The surface of the YlbF family regulator from Agrilactobacillus fermenti that this nanobody covered was mostly helical. One stretch was rich in glutamine and included a histidine, while another offered a largely nonpolar patch of proline, leucine, isoleucine and alanine.

Target sequence: MADKQLDQQLAALPADIRQALTAVTEAIAAVPTIQTYQQIEAQVKHNRPLQKQQQQLERAQKEIVAYQRIQKNKAALAAKTKADHLEKAIETDPLTIAYRQSLYEANELLEYMTHYFQAQLDKILADKDQ

Starting nanobody: QVQLVESGGGLVQAGGSLRLSCAASGFTFGVNVMYWYRQAPGKEREWVAAIFVIYDIKRYADSVKGRFTISRDNAKNTVYLQMNSLKPEDTAVYYCNVQVLQSLRSGEEYWGQGTQVTVSA

Folding the sequences together gives this model.
């Protein structure tokens, strides 16, 4: 509900403001840091071995809970061991590491821009009081 | 057309060394993970080493850490596996593998034909 209200407010912005936002978005998308992140994210989405390991991990995690509920301790331990193995394999895959590194770098850029916009807004509001 | 060609295999005595090459064509190294796998007769294929090219992030299976080194030569579009202190249990067909994006919405996995490594006692 809040997301739909925000979308309507953004669409109602004056045309010159919408054009400026589009220009900033296009410039951000052209930054090599952002392009690298997008390509790594696509590699993660289409990496079948990693997707298979994630699906197997999810299944193993559900099995732990299911076996614990019916008190099958040997089966629960086997499922936990399998889950631990899969989790480590996923976390240490070079693609997972690259994804986290590229996301961190992209978020740093966006955080810097957010702080820059907040500082400019603060200046505008302070000037109006004068 | 993406193609991977392994080379550098052969027969070597235990304790010896070999360097495998995986020459890639049809794409340029970039946002890719290049993997080395091996398969011994009657066994499942197992992962050996990987490199994420842009960030130079390297990982190795525990069985080969300290003995094998993965590296790359971007000018030759080639990834290498330097195998030192070879053991008979390293005997296998070695394969390279990569995923190449056709777009942000589609990618495809490619394998080489493999190169045989045989380590005699």
């Amino acid at each position: 509900m809040a997301d739909k209200q925000l979308d309507q407010q953004l669409a109602a912005l004056p045309a010159d403001i919408r054009q400026a936002l589009t220009a900033v978005t296009e410039a951000i998308a052209a930054v090599p840091t952002i392009q690298t992140y997008q390509q790594i994210e696509a590699q993660v989405k289409h990496n079948r071995p990693l997707q298979k390991q994630q699906q197997q991990l999810e299944r193993a995690q559900k099995e732990i809970v299911a076996y614990q509920r019916i008190q099958k301790n040997k089966a629960a331990l086997a499922a936990k061991t399998k889950a631990d193995h899969l989790e480590k394999a996923i976390e240490t895959d070079p693609l997972t590491i690259a994804y986290r590194q590229s996301l961190y770098e992209a978020n740093e850029l966006l955080e810097y821009m957010t702080h820059y916009f907040q500082a400019q807004l603060d200046k505008i509001l302070a000037d109006k009081d004068q | 057309q993406v193609q991977l060609v392994e080379s550098g295999g052969g027969l070597v005595q235990a304790g010896g060394s070999l360097r495998l090459s995986c020459a890639a064509s049809g794409f340029t190294f970039g946002v890719n993970v290049m993997y080395w796998y091996r398969q011994a007769p009657g066994k499942e294929r197992e992962w050996v080493a990987a490199i994420f090219v842009i960030y130079d992030i390297k990982r190795y299976a525990d069985s080969v850490k300290g003995r094998f080194t993965i590296s790359r030569d971007n000018a030759k579009n080639t990834v290498y596996l330097q195998m030192n202190s070879l053991k008979p249990e390293d005997t296998a067909v070695y394969y390279c593998n990569v995923q190449v994006l056709q777009s942000l919405r589609s990618g495809e996995e490619y394998w080489g034909q493999g190169t045989q490594v045989t380590v005699s006692a």

All structures were modelled, so every effect on binding should be read as a prediction rather than a measurement. Numbering is sequential along each chain, not an antibody scheme. Each candidate changed the binder's parent sequence, meaning the best design up to that point.

The first candidate made the change V33->M in CDR1, where the valine rested against target L95. The variant showed a loss of predicted affinity. It could not be placed reliably on the target, so no contacts explained the loss.

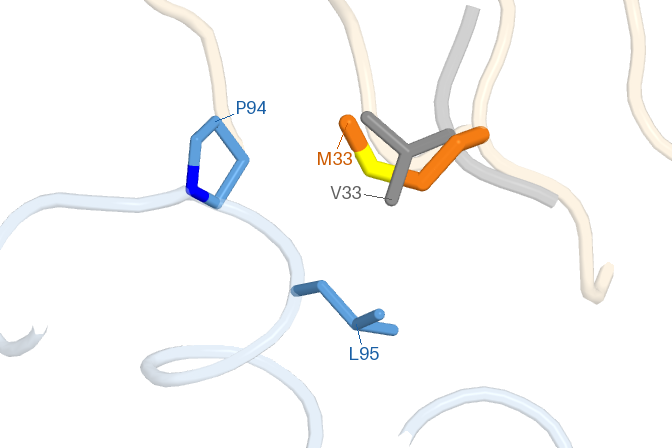
V33->M is shown with target P94 and L95, the old side chain in gray, the new one in orange and the target residues in blue. The close-ups each come from a single predicted structure, whose polar contacts are dashed; some don't hold up in repeat predictions, and the text doesn't count them.

V100->P changed a CDR3 residue that had no consistent contact with the target. In comparison to the parent sequence, this binder showed a large loss of predicted affinity. Its position on the target was uncertain. Proline restricts the backbone and removes an amide hydrogen, so it may have distorted the loop between binder Q99 and L101, both contact residues.

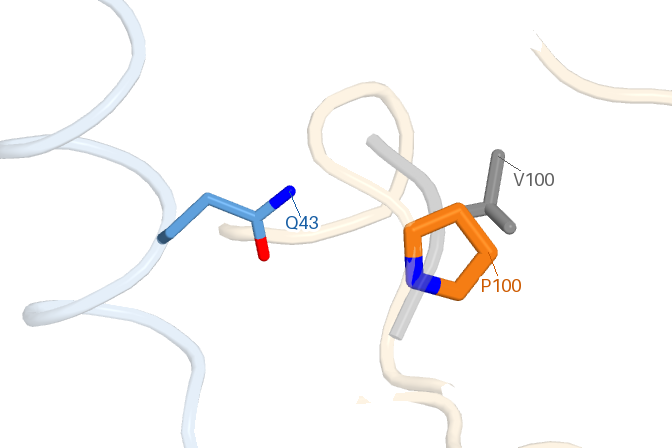
V100->P is overlaid on the earlier design's pose, with target Q43.

V33->L replaced the valine beside target L95 with leucine. Here the change kept predicted binding about steady, and it was not adopted. The leucine lay against target P94 instead. Binder Y55 gained packing with target E105 but left I40, binder A50 left target P94, and binder Q99 lost its backbone hydrogen bond to target Q43. The gains and losses may have cancelled.

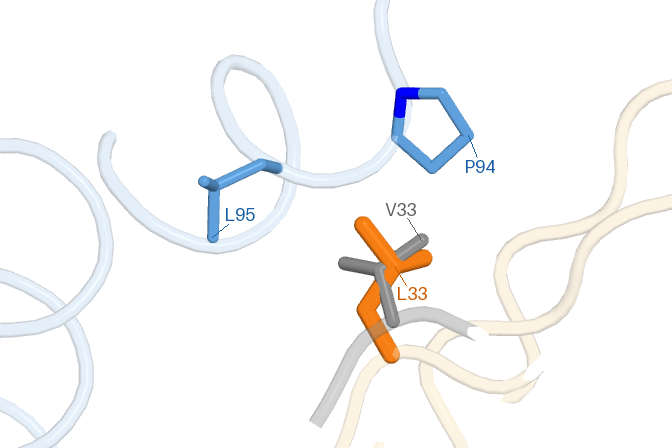
V33->L is shown with target P94 and L95.

F52->N removed a CDR2 ring that sat against target I40, L95 and A98. When it was tried, modelled binding dropped. No dependable complex emerged, but a small polar amide was probably a poor match for those nonpolar side chains.

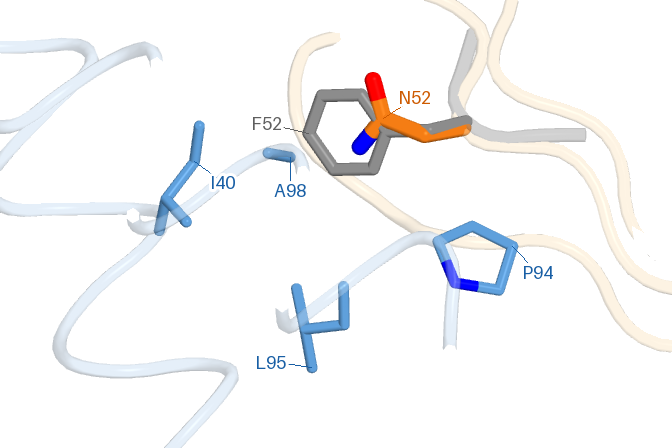
F52->N is shown with target I40, P94, L95 and A98.

Y55->F took the hydroxyl from a CDR2 tyrosine that touched target I40, A98, Q101 and S102 and hydrogen-bonded to target E105. The result was a large loss of predicted affinity, with the binding geometry unresolved. Since the ring remained, the hydroxyl appeared important in this parent, perhaps through that bond.

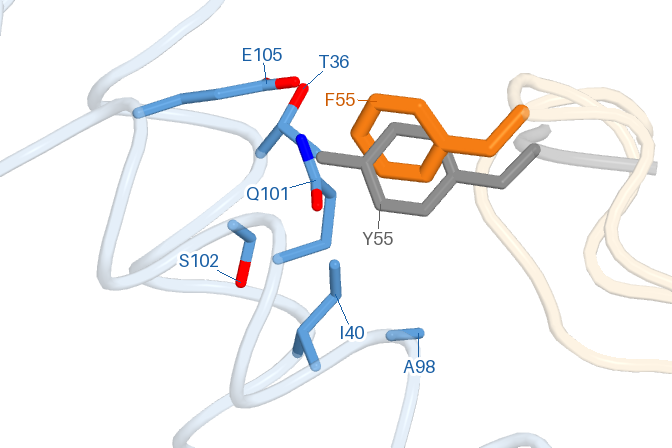
Y55->F is shown with target T36, I40, A98, Q101, S102 and E105.

Y55->V replaced the same tyrosine, together with G107->W at a CDR3 glycine that only grazed target H46. Compared with the parent sequence, the binder carrying both lost predicted affinity and had no reliable placement. Removing the tyrosine was a plausible cause, but the two effects could not be separated.

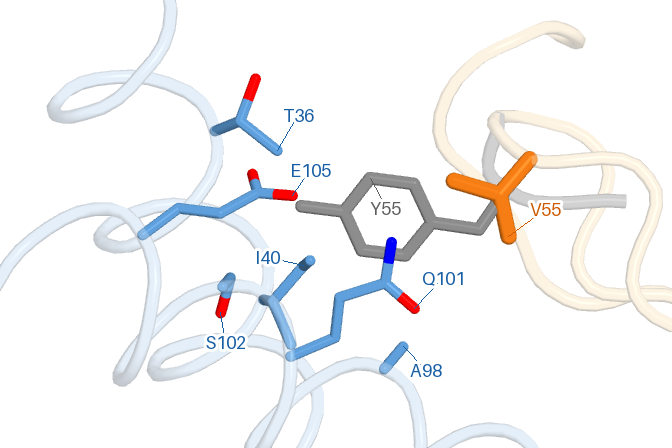
Y55->V is overlaid on the earlier design's pose, with target T36, I40, A98, Q101, S102 and E105.

L104->I altered a CDR3 leucine lying across target Q38, Q39 and A42. Here the change lowered predicted binding. The new contacts were uncertain, but the two residues are equal in size, so branching nearer the backbone may have suited the site less well.

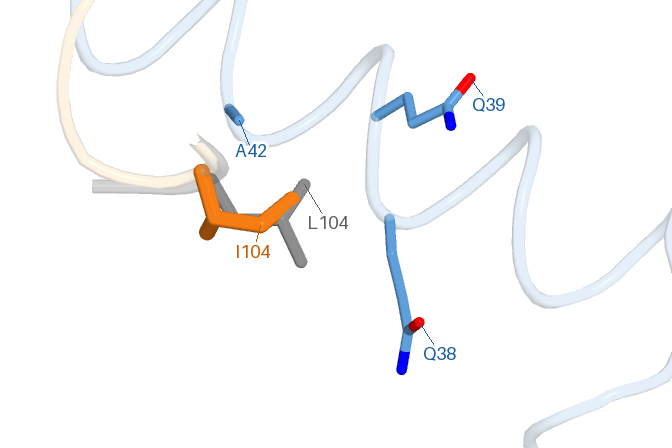
L104->I is shown with target Q38, Q39 and A42.

G107->A added a methyl group to the glycine that grazed target H46. With this change, modelled binding rose, and the candidate became the parent sequence. The alanine now sat against H46. It probably filled a small gap, and may also have made the loop less flexible.

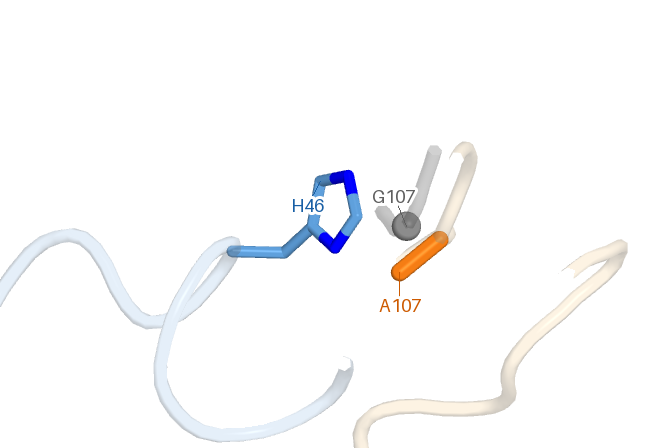
G107->A is shown with target H46.

L101->T changed the CDR3 leucine that covered target Q39, A42 and Q43. This variant lost predicted affinity. No trustworthy arrangement was found, though the shorter, more polar threonine presumably covered less of the helix face.

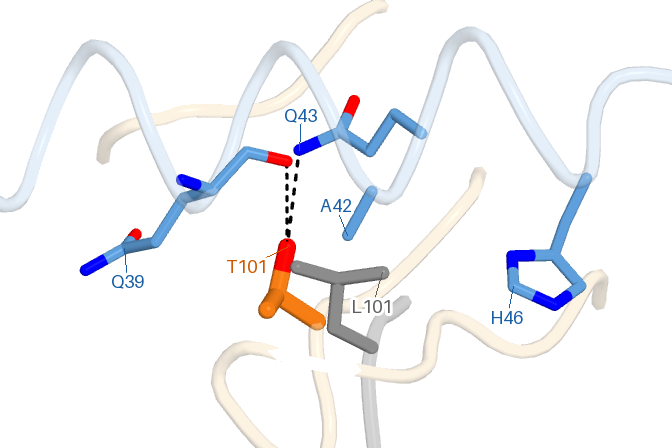
L101->T is shown with target Q39, A42, Q43 and H46.

F52->L put an aliphatic side chain in place of the ring on target I40, L95 and A98. Relative to the parent sequence, the binder showed essentially no change in predicted affinity, and F52 stayed. The leucine only brushed target P94, L95 and A98, while binder I54 gained contact with target T36 and binder Y55 left target I40. Retained nonpolar character and the new contact may have offset the looser fit.

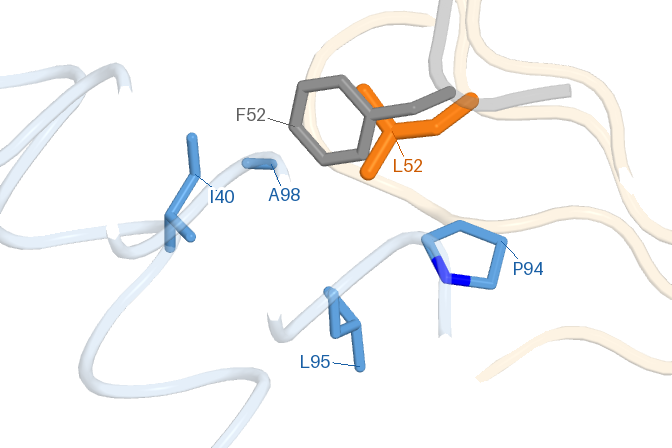
F52->L is shown with target I40, P94, L95 and A98.

S106->A changed a CDR3 serine whose backbone hydrogen-bonded to target H46. Here the change left expected binding about level, and the serine was retained. Alanine made the same backbone bond, which suggested that the hydroxyl contributed little.

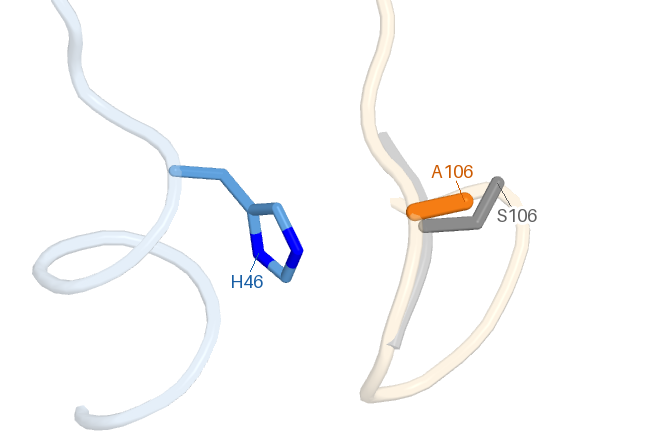
S106->A is shown with target H46.

L101->F put a ring where leucine met target Q39, A42 and Q43. When it was tried, modelled binding fell sharply, and the complex was poorly defined. Taken with the threonine result, this suggested a site suited to leucine's size and shape, with little room for a rigid ring.

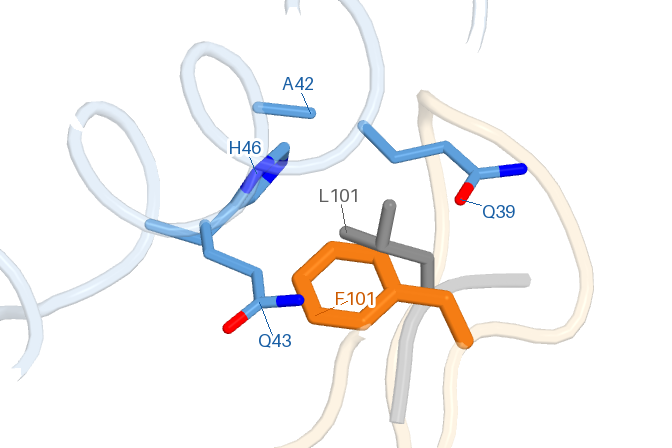
L101->F is shown with target Q39, A42, Q43 and H46.

V33->M again replaced the valine on target L95, now in a parent carrying A107. The variant gained predicted affinity and became the parent sequence. Methionine reached both target P94 and L95. Binder Y35 gained a hydrogen bond to target N47, and binder R59 settled against target A89 and bonded to its backbone. In exchange, binder V31 left target I40, and hydrogen bonds were lost from binder Q99 to the target Q43 backbone and from binder S106 to target H46. The longer side chain may have favored a slightly different seating. Only A107 distinguished this candidate from the first, so the effect seemed to depend on context, although the contacts did not show how.

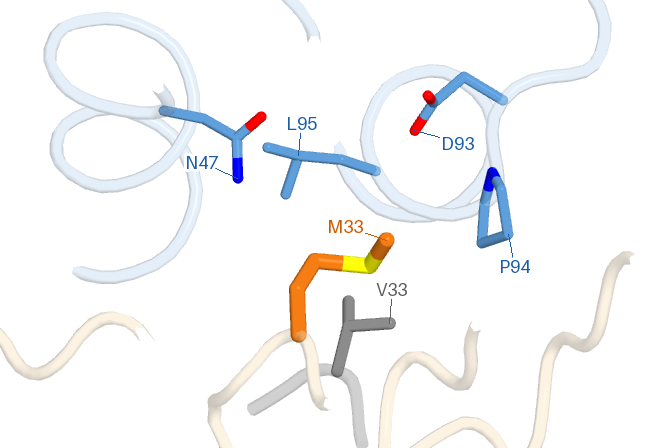
V33->M is shown with target N47, D93, P94 and L95.

K58->T and R105->E came together. The CDR2 lysine had skimmed target P94, and the CDR3 arginine had hydrogen-bonded through its backbone to target H46. In comparison to the parent sequence, the binder carrying the pair gained predicted affinity, and both were carried forward. Each new residue kept the old contact, and binder Y55 left target S102, so the contacts did not explain the gain. A glutamate might suit nearby target K45 better than an arginine, but neither change was tested alone.

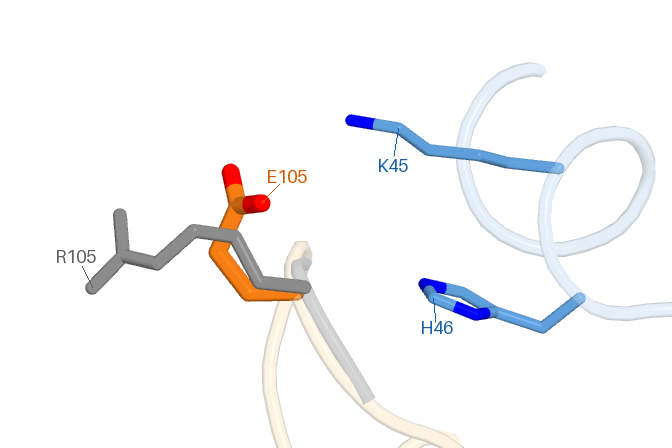
R105->E is shown with target K45 and H46.

Y55->D was paired with Q99->F. In this parent, the tyrosine lay on target I40, A98 and Q101, while the CDR3 glutamine made a backbone hydrogen bond to target Q43 and bonded to the backbone of target R48. Here the changes greatly lowered predicted binding. The aspartate held no lasting contact. The phenylalanine kept the Q43 bond and leaned on target N47, R48 and P49, but lost the bond to R48. Binder Y35 also left target P49, and binder F52 left target P94. Losing the tyrosine's packing was a likely contributor, though the blame could not be divided.

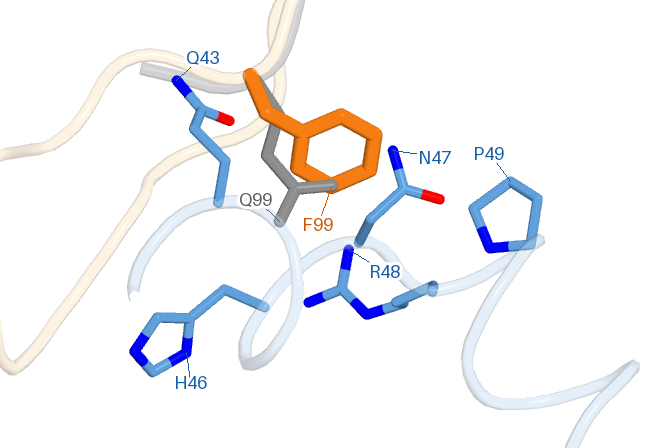
Q99->F is shown with target Q43, H46, N47, R48 and P49.

F52->N was repeated, with the ring now touching target P94 as well as I40, L95 and A98. Modelled binding dropped again. Asparagine retained only A98. Binder V31 gained target T36 but lost its bond to Q43, binder Y55 moved from target I40 to S102 and E105, and binder Y35 left target P49. As leucine had been tolerated, the position seemed to need nonpolar bulk more than aromaticity.

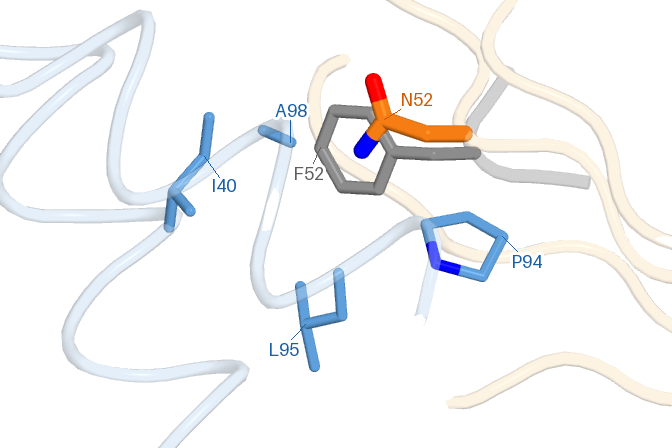
F52->N is shown with target I40, P94, L95 and A98.

I54->L changed a CDR2 residue with no persistent target contact. The variant showed a gain in predicted affinity and was kept. Leucine made only glancing contact with target T36, too little to explain the gain, and its different branching may have helped the loop's shape.

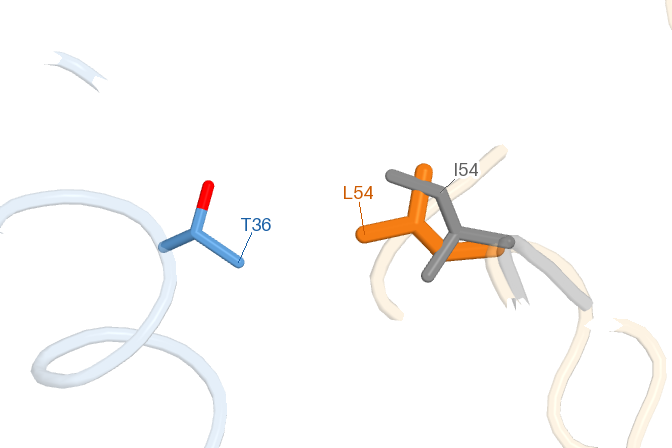
I54->L is shown with target T36.

That candidate was the best overall, combining V33->M, I54->L, K58->T, R105->E and G107->A. It was predicted to bind far better than the starting nanobody, and its interface was modelled with confidence.

Final nanobody: QVQLVESGGGLVQAGGSLRLSCAASGFTFGVNMMYWYRQAPGKEREWVAAIFVLYDITRYADSVKGRFTISRDNAKNTVYLQMNSLKPEDTAVYYCNVQVLQSLESAEEYWGQGTQVTVSA

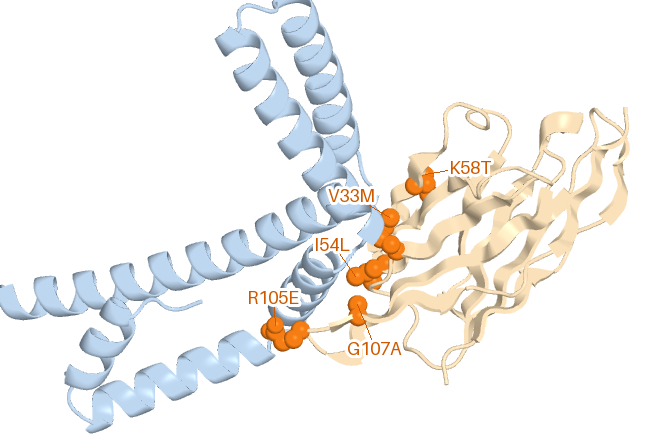
The final complex is shown with the target in pale blue, the binder in pale orange and the side chains that differ from the start as orange spheres.

Overall, the predictions favored nonpolar cover over target I40, P94, L95, I97 and A98, supplied by binder V31, M33, F52, Y55 and I57. Position 52 accepted phenylalanine or leucine, and methionine at 33 helped only once A107 was present. Every candidate lacking Y55 fared worse, even though its hydrogen bond to target E105 was absent from the final model. Along target Q38, Q39, A42 and Q43, leucine was preferred at binder 101 and 104.

Target H46 was best served by alanine at binder 107 and by backbone bonds from 105 and 106, which survived side-chain changes. Binder Y35, R59 and Q99 added hydrogen bonds to target N47 and the backbones of A89 and R48, respectively. Binder L54 and the pair T58 and E105 were also favored, for less clear reasons. The predictions argued against proline at binder 100, asparagine at 52, threonine or phenylalanine at 101, isoleucine at 104, and giving up the tyrosine at 55.